Target, a TnsA-like heteromeric transposase endonuclease subunit from Mycobacterium, possibly one domain of it: MSLEPAVDLSTATIAYRPAVGEERSVSAEKVSPAALFDAAPWRTFRWYFGQRHYSGTYWSATQNDHVIYESRLELANLLLADFDPGVLRIVAQPFVLRVEVDGQVRKHIPDYLLDSAGEPVVVDVVRGGRMTESKVVQLCAWTREVVESLGWSYWW

Starting minibinder, 81 residues: MRRLRWRDRPDYETLEEVIDEALESGEPIEIDVKDLEYEPNEIDVEGQVLQAYRLRDGSIALVVRRESGELIAYRLPVVIE

Predicted complex (target, then binder):
Amino acid sequence: MSLEPAVDLSTATIAYRPAVGEERSVSAEKVSPAALFDAAPWRTFRWYFGQRHYSGTYWSATQNDHVIYESRLELANLLLADFDPGVLRIVAQPFVLRVEVDGQVRKHIPDYLLDSAGEPVVVDVVRGGRMTESKVVQLCAWTREVVESLGWSYWW
Amino acid sequence: MRRLRWRDRPDYETLEEVIDEALESGEPIEIDVKDLEYEPNEIDVEGQVLQAYRLRDGSIALVVRRESGELIAYRLPVVIE
């Protein structure tokens, strides 16, 4: 039965790679969203033999720069975000979220962080057919709980 | 021409299918650069680079830069509202 996970919000941390300086890890509630919008992607340019060759770069007019994607579903998300005038920033793989869930440390790298009319929005790109998978539902549930505890929005 | 509304949960999977069809089996189109809002950027990166532009009829031109430097455009028969 997929129930709401027992998320220990006091353990939540965010690790990111600032534009200048060393990688940082801070308590999630203390992180500056502005710093995350300037962060480098956590997984920069990953393609390997055996990987689907749908990964690539998309030149975003919003960013006036490239944004990486790792599937064509992510590309579709980028295209819609880039065409949305309310979206001011688009950052791929913005950070690693860590938190204790049901007594175990879990980690997750969200697919995108958007600045939507001044509000941080964390986006996980999830194929609709996978929305009933227990692991996916649990990942999204605890991610949403952490993200919303920061006063941000979560789209999945 | 399909209409994709920009709402709380946009139809990303429909757009994905349109992109797949264009890139896998679509006919290239010719685009007059003057009809684009900005010039296609030349990019020195490995692999395929994509850009998207709005056309006059509201549809989307998806432009792919091959490793050779050649630009090839495909029409995505969708309108983003």

The site centred on a helical stretch of the target, from R72 to F83, with leucines and alanines between that charged end and that aromatic one. Strand residues T57 to W59 and loop residues including D84, R127 and W156 bordered it. The binder met it mainly through its first helix and first strand. All structures, and all judgments of whether binding rose or fell, were computed rather than measured.

## Design 1

The edits were L to D at position 15 and Q to G at position 51. Helical L15 had rested on target A76, L79 and L80, and strand residue Q51 on target W59. The pair was a large predicted downgrade to binding, with no reliable placement. Burying a charge among leucines was a likely cost, though glycine could also have loosened the strand.

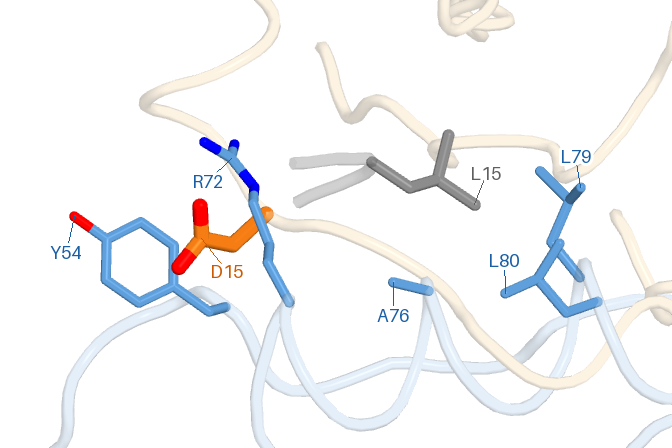
L15D overlaid on the earlier pose near target A76, L79 and L80, with the old side chain gray, the new one orange and target residues blue. Throughout, dashed lines are the polar contacts of just the one model drawn; some don't hold up in repeat predictions, and the text doesn't count them.

## Design 2

The edit was E to Y at position 24, a helix residue salt-bridged to target R72. It sharply weakened predicted binding. The complex became uncertain, perhaps because neutral tyrosine could not replace the charge pairing.

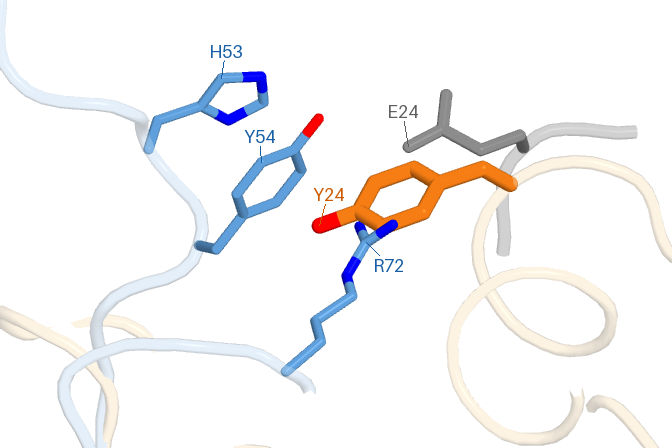
E24Y overlaid on the earlier pose near target H53, Y54 and R72.

## Design 3

The edit was I to D at position 80, a loop residue lying against target L80 and F83. Modelled association was strongly disfavored relative to the best design so far. The binder shifted and D80 held no lasting contact, as might be expected of a charge facing hydrophobic side chains.

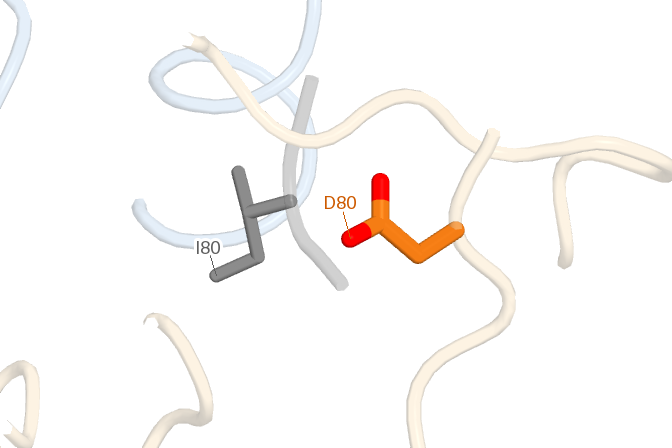
I80D with the old binder overlaid on the new pose and no target residue near enough to draw.

## Design 4

The edit was D to Q at position 20, another helical salt-bridge partner of target R72. This was a major downgrade to predicted binding. No dependable pose emerged. Glutamine could still donate and accept hydrogen bonds, so the negative charge or shorter reach of aspartate probably mattered.

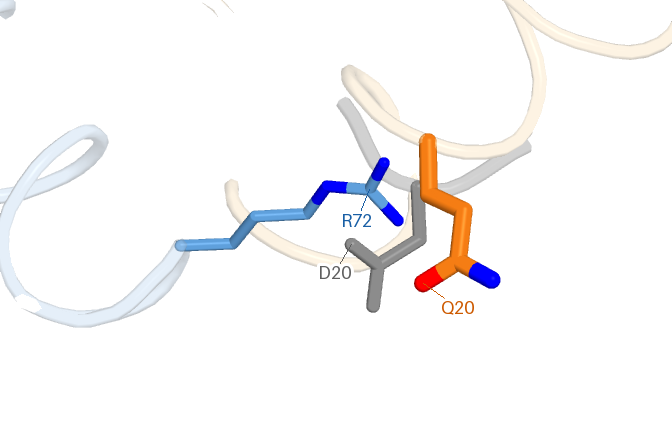
D20Q beside target R72.

## Design 5

The edits were I to L at position 19 and Q to G at position 48. Helical I19 had sat on target L75 and A76, while loop residue Q48 grazed target G56 and T57. Together they strengthened predicted binding, and both were carried forward.

L19 kept the old contacts and reached target L79, while G48 brushed target T57 and Y69. Binder R7 gained a hydrogen bond to target S116 and binder V45 met target H66, but binder L50 lost its backbone bond to target T57 and Q51 left target W59. Leucine may have fitted the patch better, or glycine freed the loop; neither was tested alone.

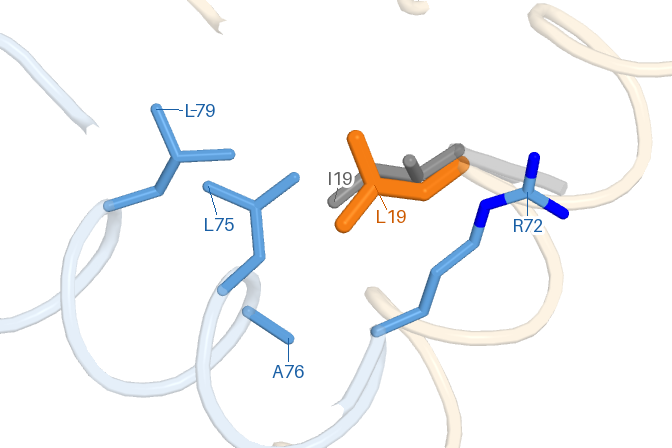
I19L among target R72, L75, A76 and L79.

## Design 6

The edit was L to P at position 19, which now covered target L75, A76 and L79. Predicted association fell far below that of the best design so far, and no trustworthy pose remained. Proline, lacking a backbone amide hydrogen, probably distorted the helix as well as removing packing surface.

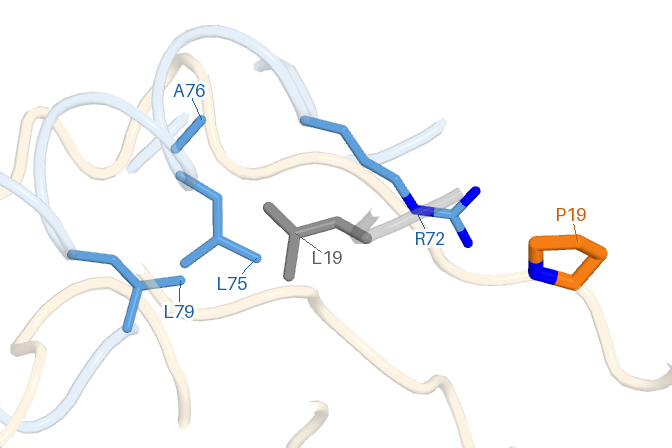
L19P overlaid on the earlier pose near target L75, A76 and L79.

## Design 7

The edit was L to M at position 23, a helix residue leaning on target R72. It counted as a predicted downgrade. M23 still touched R72, and the two strand contacts lost in design 5 returned, so the contacts did not explain the decline.

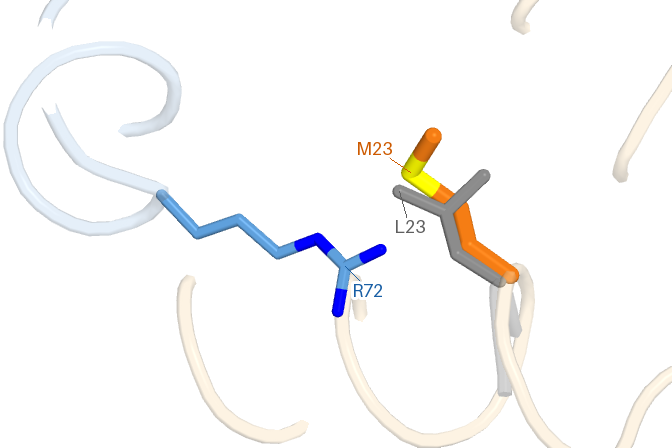
L23M beside target R72.

## Design 8

The edits were L to Y at position 4 and L to N at position 23. Loop residue L4 had only skimmed target L80, and L23 had lain against target R72. They greatly weakened modelled binding, leaving the placement unresolved. Short, polar asparagine may have covered the arginine's hydrocarbon stem poorly, but the bulkier tyrosine could also have been responsible.

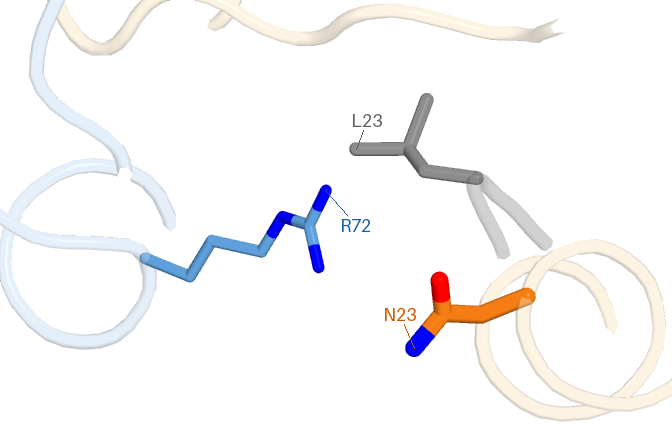
L23N overlaid on the earlier pose near target R72.

## Design 9

The edits were L to E at position 62 and I to L at position 80. L62, in the second strand, had touched target L79, and I80 had covered target L79, L80 and F83. Computed association was heavily disfavored, with no credible pose. A charge beside hydrophobic L79 was the likelier problem, although the altered branching at position 80 could not be cleared.

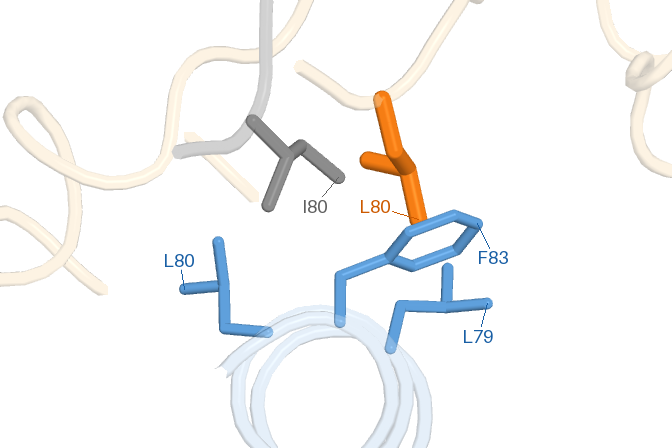
I80L near target L79, L80 and F83.

## Design 10

The edits were L to I at position 15 and R to V at position 54. L15 had contacted target A76, L79 and L80, and strand residue R54 target F83. The result was a steep predicted downgrade without a settled pose. Isoleucine branches close to the backbone and may have fitted badly, while valine may have been too short to reach F83.

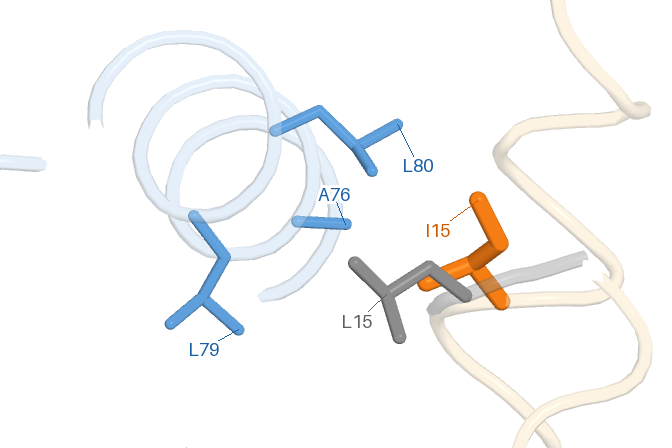
L15I near target A76, L79 and L80.

## Design 11

The edit was L to F at position 4, at the fringe of target L80. It weakened predicted binding severely. F4 made fuller contact with L80, but the binder moved. The ring may have gained room at the expense of the wider fit, which could also apply to the tyrosine in design 8.

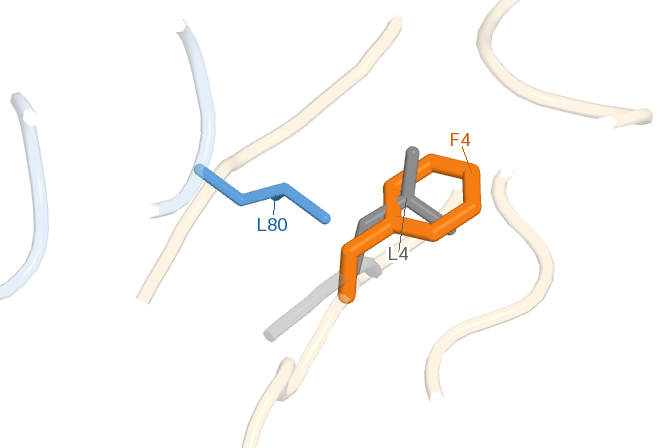
L4F beside target L80.

## Design 12

The edit was Q to R at position 51, a strand residue that by then had no persistent target contact. Predicted association was strongly favored over the best design so far, and the edit was carried forward.

R51 lay against target W59. In the adjoining binder loop, V49 settled onto target T57 and W59, and E46 hydrogen-bonded to target H66 in place of the V45 contact. Arginine's long chain and flat, charged tip suit a tryptophan ring, so a cation–π interaction plausibly steadied this edge.

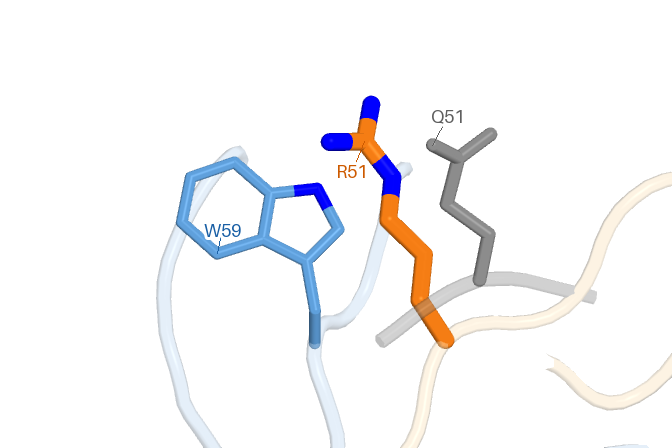
Q51R beside target W59.

## Design 13

The edit was L to I at position 62, now only lightly touching target L79. This was a downgrade to computed binding. I62 had no stable contact, and although binder A52 reached target Y58, the recent E46 and V49 contacts disappeared. The different branching may have nudged the binder's sheet.

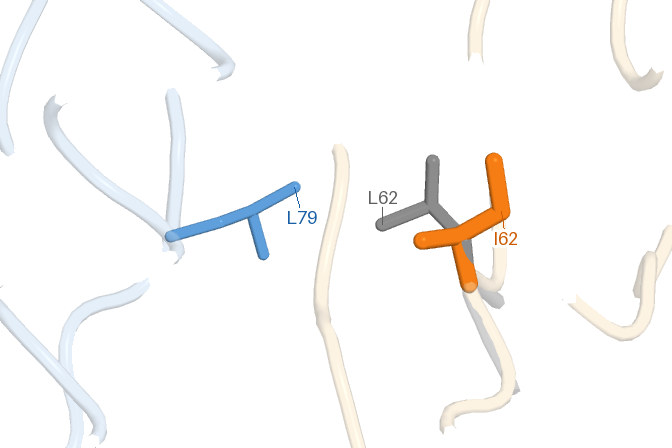
L62I near target L79.

## Design 14

The edits were Y to W at position 12 and R to K at position 54. Helical Y12 had hydrogen-bonded to target N77 and rested on target N77 and L80, and R54 had lain on target F83. The pair weakened predicted binding.

W12 kept the N77 bond and reached target L73, V123 to V125 and W156, but left L80. K54 stayed on F83, and binder E13 met target R127. Leaving L80 or losing arginine's flat tip may have outweighed the broader contact.

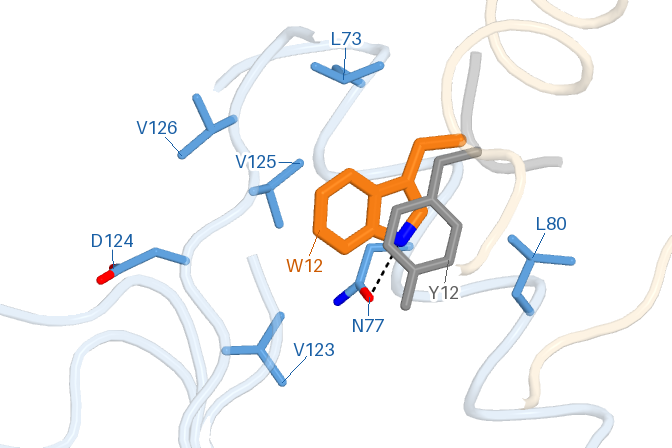
Y12W among target L73, N77, L80 and V123 to V126.

## Design 15

The edits were W to I at position 6 and Y to R at position 12. Loop residue W6 had spanned target L80, A81, L114 and W155, and Y12 had engaged target N77 and L80. Modelled association was far poorer than for the best design so far.

I6 merely grazed target L80 and D84, and R12 kept N77 but lost L80. Binder E16 gained a bond to the target L73 backbone, but binder R7 let go of target D84 and S116, and E46 of target H66. Removing both aromatics probably stripped away too much hydrophobic cover.

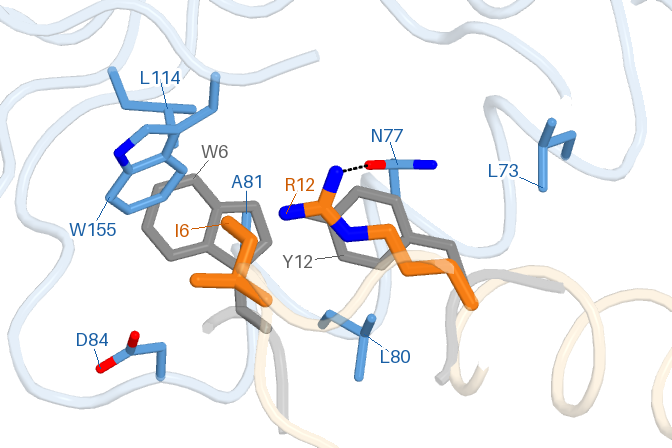
Y12R and W6I near target N77, L80, A81, L114 and W155.

## Design 16

The edit was I to W at position 80, facing target L79, L80 and F83. It was a large predicted downgrade, with no convincing docked arrangement. Tryptophan was hydrophobic but probably too bulky for the space.

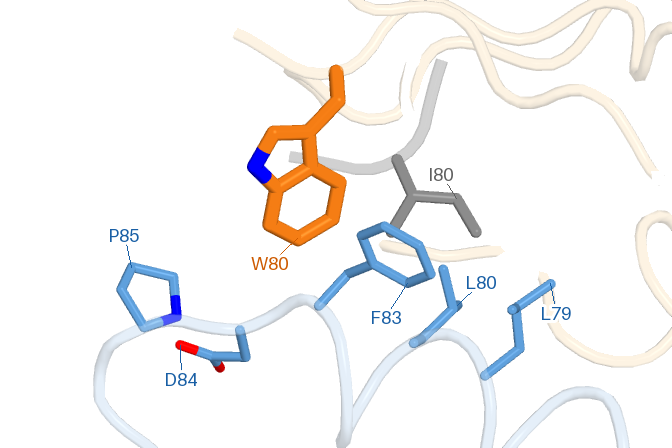
I80W near target L79, L80, F83, D84 and P85.

## Design 17

The edit was I to V at position 60, a second-strand residue against target F83. It lowered predicted binding. V60 still touched F83, and binder L4 and W6 added contacts, but binder Y12 lost its bond to target N77 and L15 left target L79. The smaller side chain may have let the helix settle differently.

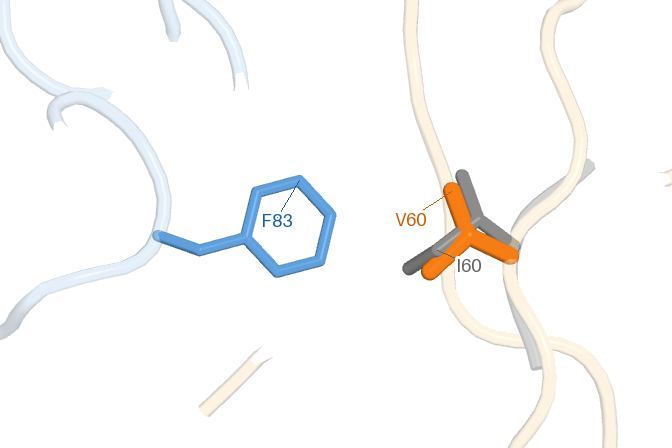
I60V beside target F83.

## What the target wanted

Design 12 was the best overall. It carried I to L at position 19, Q to G at position 48 and Q to R at position 51, with a confidently modelled interface and much better predicted binding than the start.

Its sequence: MRRLRWRDRPDYETLEEVLDEALESGEPIEIDVKDLEYEPNEIDVEGGVLRAYRLRDGSIALVVRRESGELIAYRLPVVIE

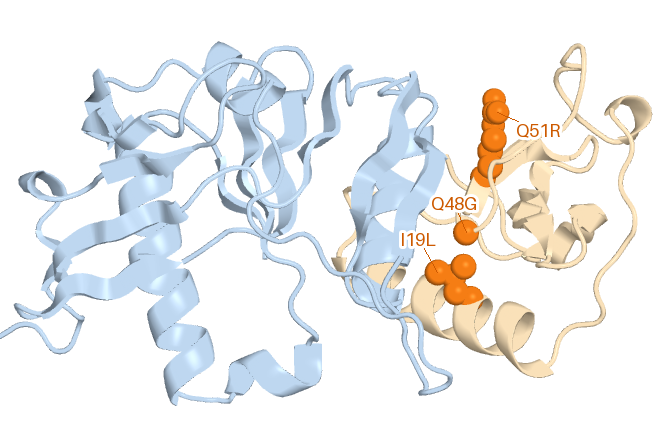
The final complex, with the target pale blue, the binder pale orange and side chains differing from the start as orange spheres.

The predictions favored closely fitted aliphatic side chains over the target surface from L75 to F83: leucines at binder positions 15, 19 and 62, and isoleucines at 60 and 80. Around target R72 they favored acidic D20 and E24 with L23 alongside. Beside target W59 they favored arginine at position 51, the only improvement traced to a single edit.

Binder W6 and Y12 against target L80, and R54 against target F83, also appeared worth keeping, though they were changed only in pairs. Binder R7, R9, E16 and the L50 backbone supplied further polar links but went untested.

The predictions argued against charges on the hydrophobic patch, neutral replacements for the partners of target R72, proline in the helix, and large rings at binder positions 4 and 80. Even conservative swaps lowered computed binding, and added contacts did not by themselves make a better design.